# Substitutions in a minibinder for a pyridoxamine 5'-phosphate oxidase family protein

Target, a Nitriliruptoria pyridoxamine 5'-phosphate oxidase family protein (possibly one domain of it): MLGSDGLVPSIPVQENGEVMANSVERGAPGPRLEELTVDESLELLAASMIGRLAYLDDSGPVVLPVNYVMDGGAILLRTTYGALLDTVGSGARVAFEVDRLDAHTHTGWSVLVRGKAEEVWLPEELDHARALPLRSWAPGERSHFVRIFPSTITGRRIL

Starting binder: MRRKKSIERLERMIETVEEALEELEENAGGTGNEQARKLEKGFRSELVYYKRKLRKMKRREEQ

Every structure and binding outcome here comes from computation, and nothing has been measured.

## S6A, L24M, F43D, Y50K

In the starting binder, our first template, S6 touches target W121 and L24 meets target S151. F43 rests on target G73, F149 and P150, while Y50 lies against target L122 and hydrogen-bonds to E125. Predicted affinity decreases sharply, and no reliable pose emerges. Trading aromatic rings for charges probably removes important packing, though the substitutions cannot be judged separately.

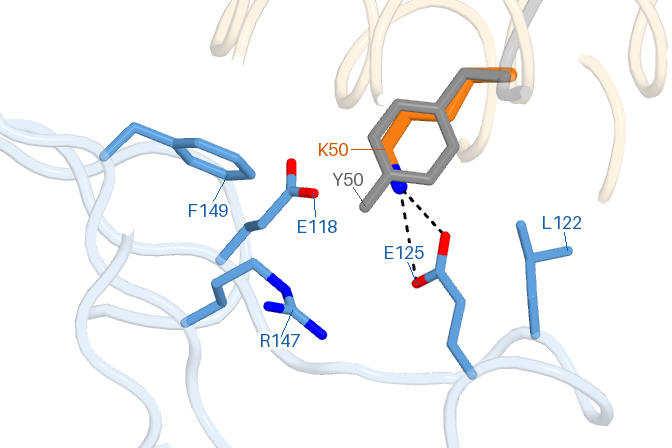
Y50K near target L122, E125 and R147, with the old side chain gray, the new one orange and target residues blue. Throughout, dashed lines are the polar contacts of just the one model drawn; the text follows the consensus of the predictions, so the two can differ.

## E25A, Q35K, F43Y

E25 has no lasting contact, Q35 touches target D39, L42 and E43, and F43 covers target G73, F149 and P150. The mutant is level with the template by the score and is set aside. K35 keeps the same partners, and the Y43 hydroxyl reaches the backbone of target P150. Backbone hydrogen bonds from binder N27 and E46 disappear, perhaps offsetting that gain.

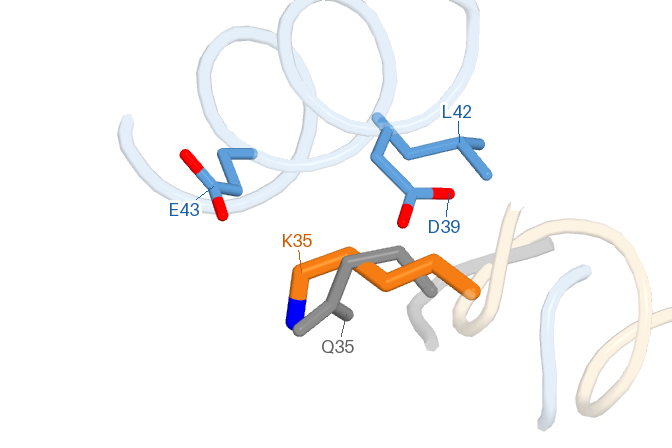
Q35K beside target D39, L42 and E43.

## M13L, N33S, G42N, K56Q

M13 packs against target E118 and W121, loop residue N33 touches target D39, and G42 grazes target G72 and G73. K56 has no stable partner. This mutant is predicted to bind better and becomes the template. L13 exchanges target W121 for F149, S33 touches target V38 and hydrogen-bonds to D39, and N42 bonds to the target G72 backbone. Nonpolar packing and well-placed polar groups could both contribute.

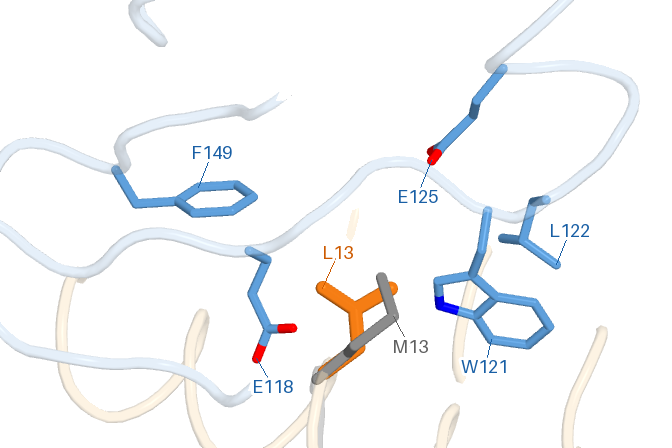
M13L among target E118, W121 and F149.

## E23T, L39E, F43Y

E23 forms a salt bridge with target R93 and a hydrogen bond with S151. L39 sits on target G73 and P150, and F43 on target F149 and P150. The substitutions are predicted to be very harmful, leaving no trustworthy pose. Since F43Y was tolerated earlier, the likelier causes are the lost salt bridge and a carboxylate placed on a nonpolar patch.

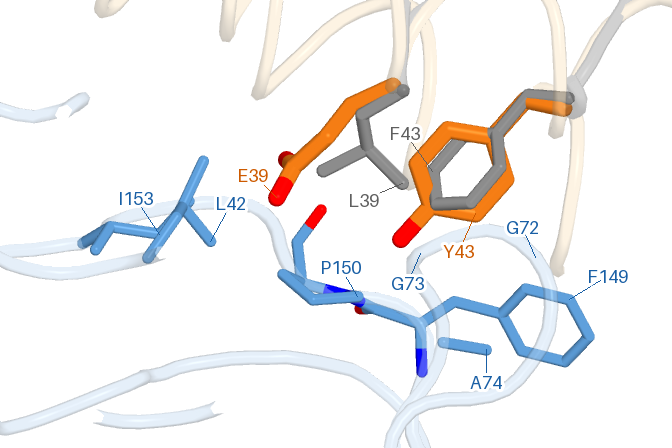
L39E and F43Y laid onto the template's pose, near target G73, F149 and P150.

## R9K, R12K, E34P

R9 pairs with target E119 and leans on W121, R12 brushes target E118, and the E34 backbone bonds to target D39. Predicted affinity is essentially unchanged, so the template stays. K9 retains only target W121, K12 touches target S90, and P34, lacking an amide hydrogen, loses the backbone bond. Neither lost polar link appears essential here.

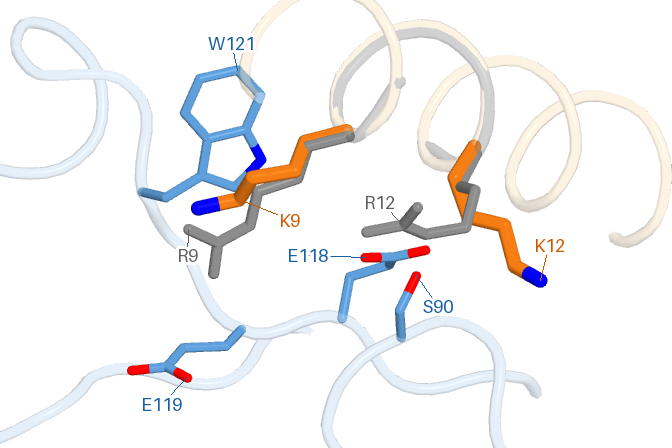
R9K and R12K near target S90, E118, E119 and W121.

## E46Q, K53R, M57G

E46 makes a salt bridge with target R147. K53 makes one with target E124 and touches L122, while M57 skims target W121 and L122. Together the substitutions are predicted to be harmless, but are not kept. R53 preserves its salt bridge, Q46 only grazes the target, and G57 loses contact. The charge pair with target R147 seems dispensable.

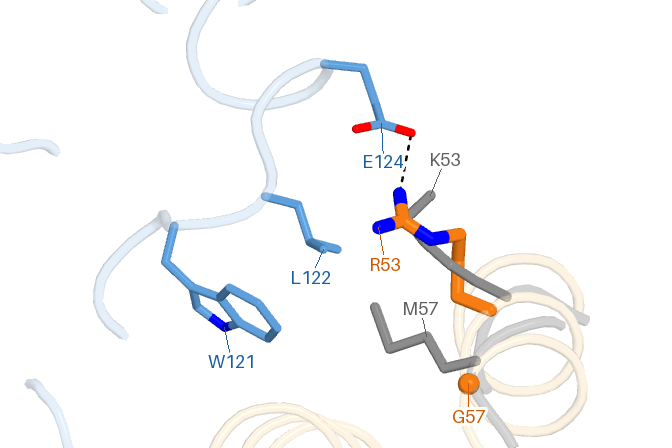
K53R and M57G near target W121, L122 and E124.

## L24S, L39H, E46R

L24 lies against target S151, L39 covers target G73 and P150, and E46 pairs with target R147. The mutant is far inferior by the score and has no dependable pose. Polar replacements for the leucines may weaken packing, and R46 may repel target R147.

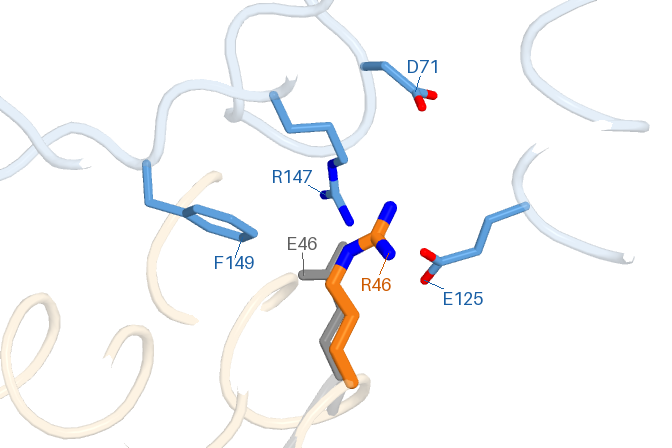
E46R laid onto the template's pose, near target D71, E125 and R147.

## S33H, A36R, N42V, F43Y

S33 hydrogen-bonds to target D39, and A36 lightly touches target V38, D39 and L42. N42 bonds to the target G72 backbone, and F43 rests on target F149 and P150. This set is predicted to diminish binding. R36 gains contacts with target V38 and D39, and Y43 bonds to the target P150 backbone. However, H33 and V42 lose their predecessors' hydrogen bonds, which may outweigh those gains.

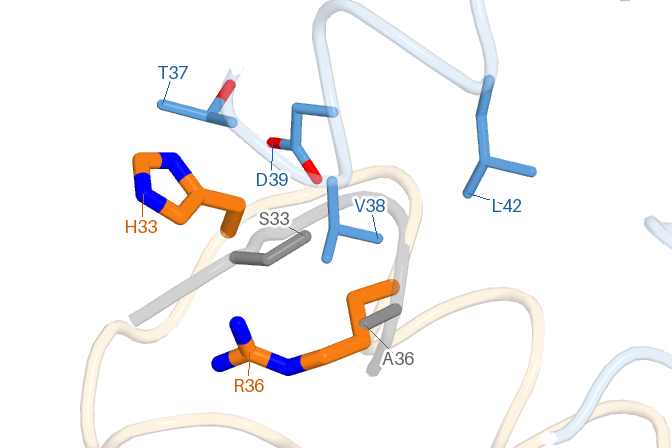
A36R and S33H near target V38, D39 and L42.

## A20M, Q35K, F43Y

A20 touches only target F149. Q35 lies along target D39 and L42 and hydrogen-bonds to D39 and E43, while F43 covers target F149 and P150. Predicted affinity increases, and this mutant becomes the template. M20 spreads across target G115, K116, F149 and S151, K35 lies by acidic target D39 and E43, and Y43 bonds to the target P150 backbone. Binder R12 and E19 gain salt bridges to target E118 and R93, respectively.

Q35K and F43Y brought no net gain earlier, which points to methionine filling space over the target's strands. That comparison used another template, so the credit remains uncertain.

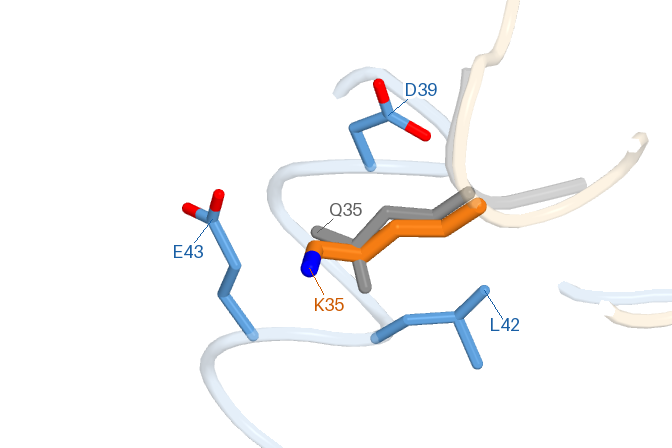
Q35K alongside target D39, L42 and E43.

## S6D, L10V, L39I

S6 and L10 both touch target W121, and L39 packs against target G73 and P150. The score barely moves, and the template is retained. D6 and V10 still reach target W121, while I39 keeps target G73 and trades P150 for L42. A similarly sized hydrocarbon apparently serves at binder position 39.

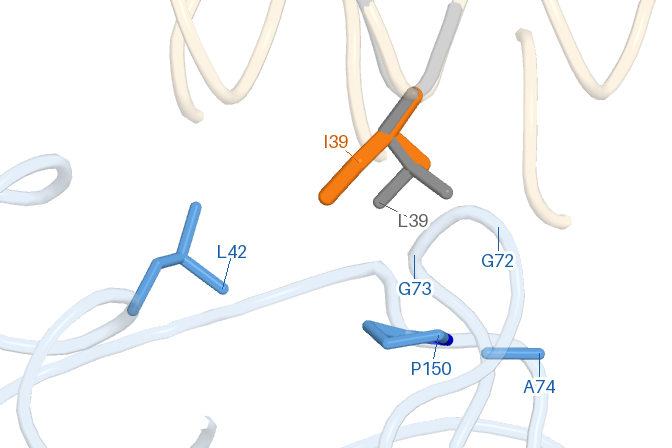
L39I near target L42, G73 and P150.

## E46I, Y49D, K53E

E46 pairs with target R147, Y49 hydrogen-bonds to target E124, and K53 forms a salt bridge with that same glutamate. The mutant is predicted to bind about equally well and is not adopted. I46 just brushes target F149, and D49 and E53 have no lasting partners. The lost polar links may be worth little because water competes for them.

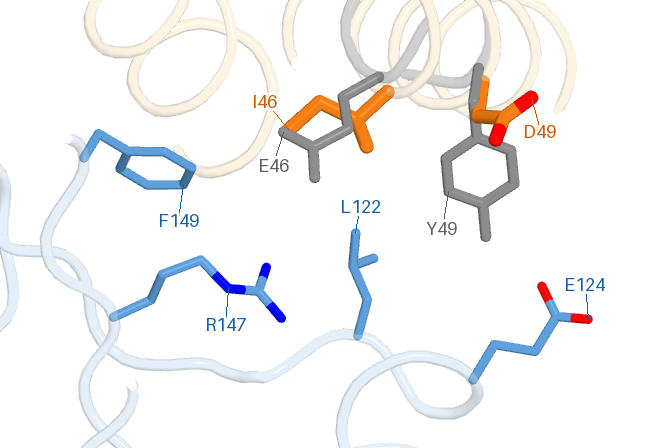
E46I and Y49D near target E124, R147 and F149.

## R12M, L13V, M20F, K53E

R12 touches target S90 and pairs with E118, and L13 packs on target E118 and F149. M20 spans target G115, K116, F149 and S151, and K53 pairs with target E124. The combination is predicted to diminish binding greatly, and no credible pose is found. K53E was tolerated before, so suspicion falls on the others: valine may be too short at 13, or phenylalanine too bulky at 20.

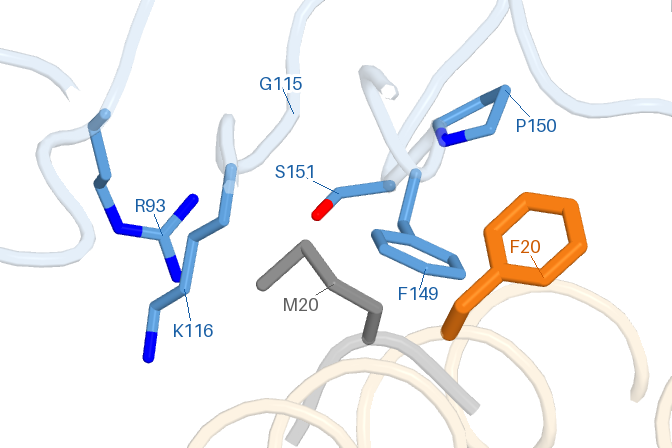
M20F beside target G115, K116, F149 and S151.

## M20H, L24V, K35R

M20 covers the patch around target F149, L24 meets target S151, and K35 lies along target D39, L42 and E43. By the score, this mutant is greatly inferior, with no well-defined pose. Arginine conserves the charge at 35, so likelier causes are the rigid, polar ring at 20 and the shorter valine at 24, which also suits a helix less well.

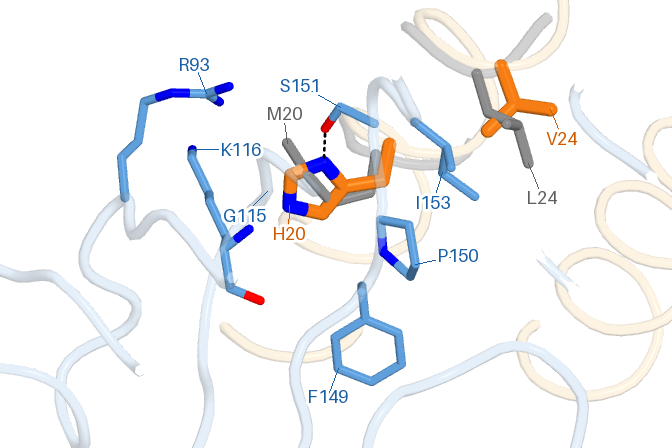
M20H and L24V near target K116, F149 and S151.

## V17T, M20Q, K35F

V17 and M20 both pack against target F149, and the K35 backbone bonds to target D39. Predicted affinity decreases steeply. T17 scarcely reaches target F149, although Q20 keeps most of methionine's contacts and bonds to the F149 backbone. F35 shifts to target V38, L42 and I153, and binder positions 33 to 35 lose their hydrogen bonds to target D39. Binder E19 also loses target R93. More polar packing and a loosened loop are both plausible causes.

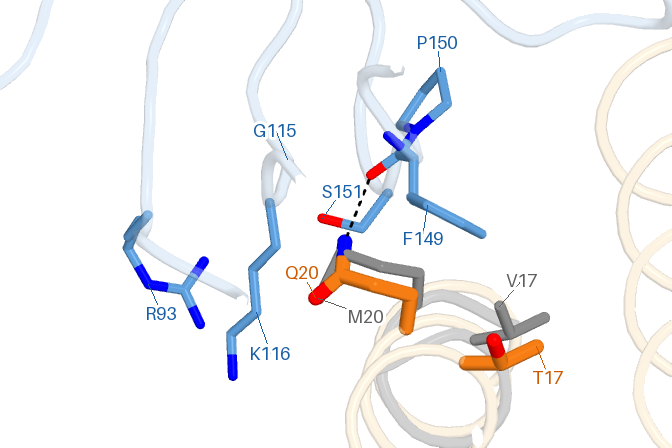
M20Q and V17T near target G115, K116 and F149.

## M20V, K35R, E46A, Y49R

M20 spans target G115, K116, F149 and S151, and K35 touches target D39, L42 and E43. E46 and Y49 engage target R147 and E124, respectively. These substitutions are predicted to be harmless overall, and the template stands. V20 keeps all its partners except target G115, R35 adds a salt bridge to target E43, and A46 and R49 lose contact. Position 20 thus seems to accept a smaller nonpolar residue, though R35 could be compensating.

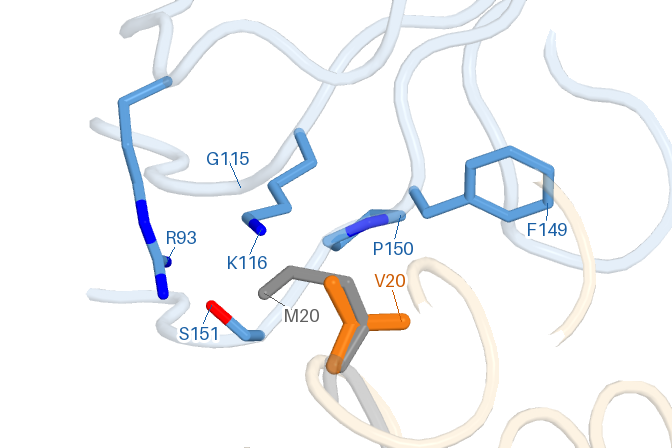
M20V beside target K116, F149 and S151.

## R9K, R12H, E19D, R55A

R9 leans on target W121, R12 meets target S90 and E118, and E19 pairs with target R93 and K116. R55 has no regular partner. Predicted affinity holds steady, and the mutant is not kept. K9 stays on target W121, H12 hydrogen-bonds to target E118 and the S90 backbone, and D19 retains target K116. Similar polar contacts probably stand in for the old ones.

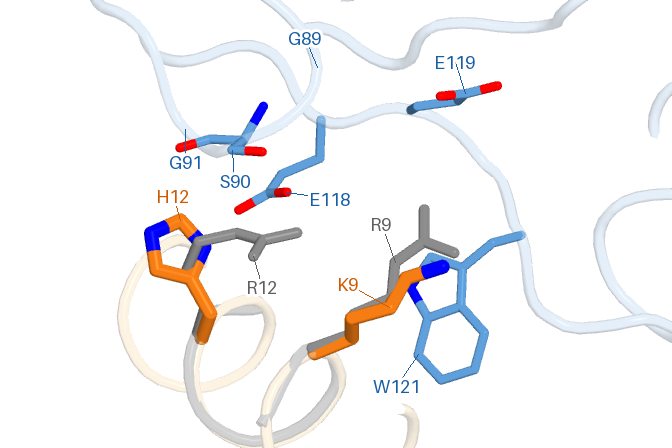
R12H and R9K near target S90, E118 and W121.

## L10V, L39I, E46A

L10 touches target W121, L39 rests on target G73 and P150, and E46 pairs with target R147. The mutant ties with the template by the score and does not replace it. V10 keeps target W121, I39 packs against target L42 and G73, and A46 makes no lasting contact. Links from binder R12 to target E118 and binder Y50 to target R147 also lapse, suggesting that preserved packing matters more.

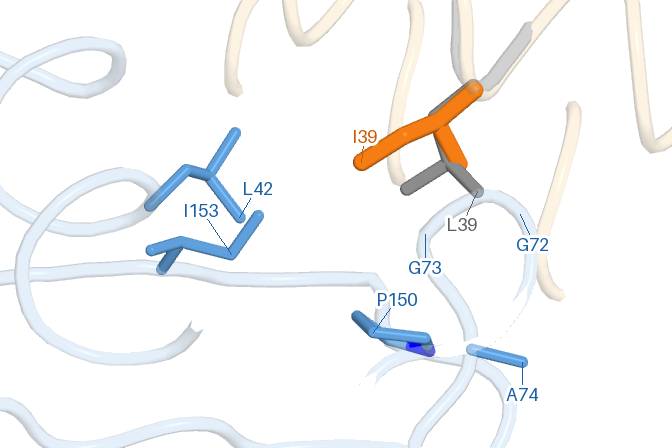
L39I among target L42, G73 and P150.

## L10Q, L13I, Y43G, Y50V

L10 touches target W121, and L13 meets target E118 and F149. Y43 engages target F149 and P150, while Y50 covers target L122 and E125 and bonds to E125 and R147. The mutant is predicted to bind much worse, and no convincing pose remains. Removing both tyrosines probably strips away too much packing, and glycine may also destabilize the second helix.

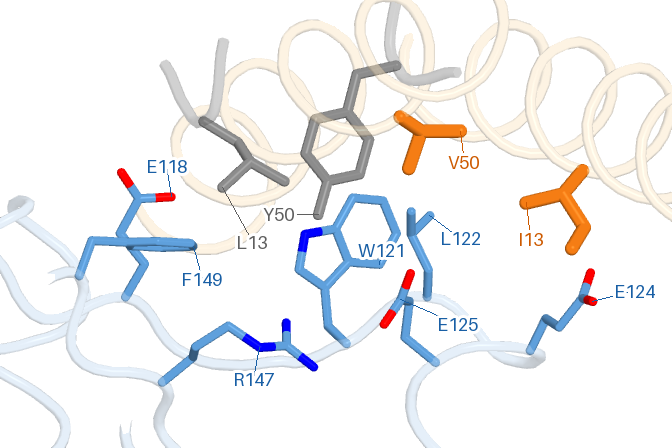
Y50V and L13I near target E118, L122, E125 and F149.

## What this target wants from a binder

The best design carries M13L, A20M, N33S, Q35K, G42N, F43Y and K56Q. It is far superior to the start by the score and has a confidently predicted interface.

Final binder: MRRKKSIERLERLIETVEEMLEELEENAGGTGSEKARKLEKNYRSELVYYKRKLRQMKRREEQ

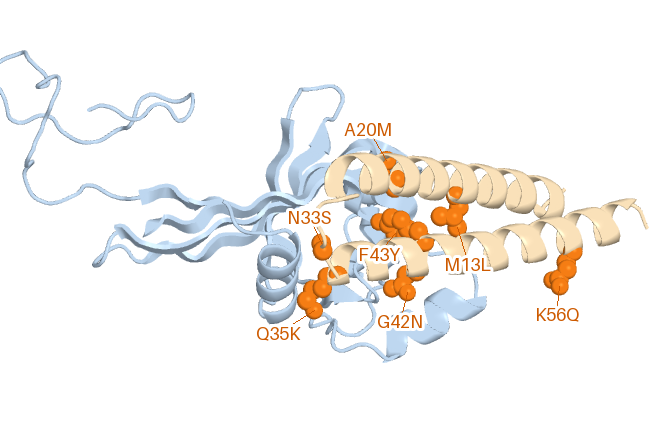
The final complex, with the target pale blue, the binder pale orange and side chains that differ from the start as orange spheres.

The predictions favor nonpolar packing around target F149, P150 and S151. On the binder's first helix, that means L13, V17, methionine or valine at 20, and L24. On the second, it means leucine or isoleucine at 39 and an aromatic ring at 43, where tyrosine also bonds to the target backbone. Y50 extends the interface over target L122 and E125.

The favored polar contacts are binder E23 with target R93 and S151, binder N42 with the target G72 backbone, and binder S33 with target D39. Lysine or arginine at 35 suits the acidic surface at target D39 and E43. Binder positions 6, 9, 10, 12, 19, 46, 49 and 53 each tolerate some change.

The predictions argue against charged or polar residues at 39, rings at 20, replacing L24, and losing the aromatic rings at 43 and 50. Every mutant combined several substitutions, so these preferences are inferred from patterns and none is established for a single position.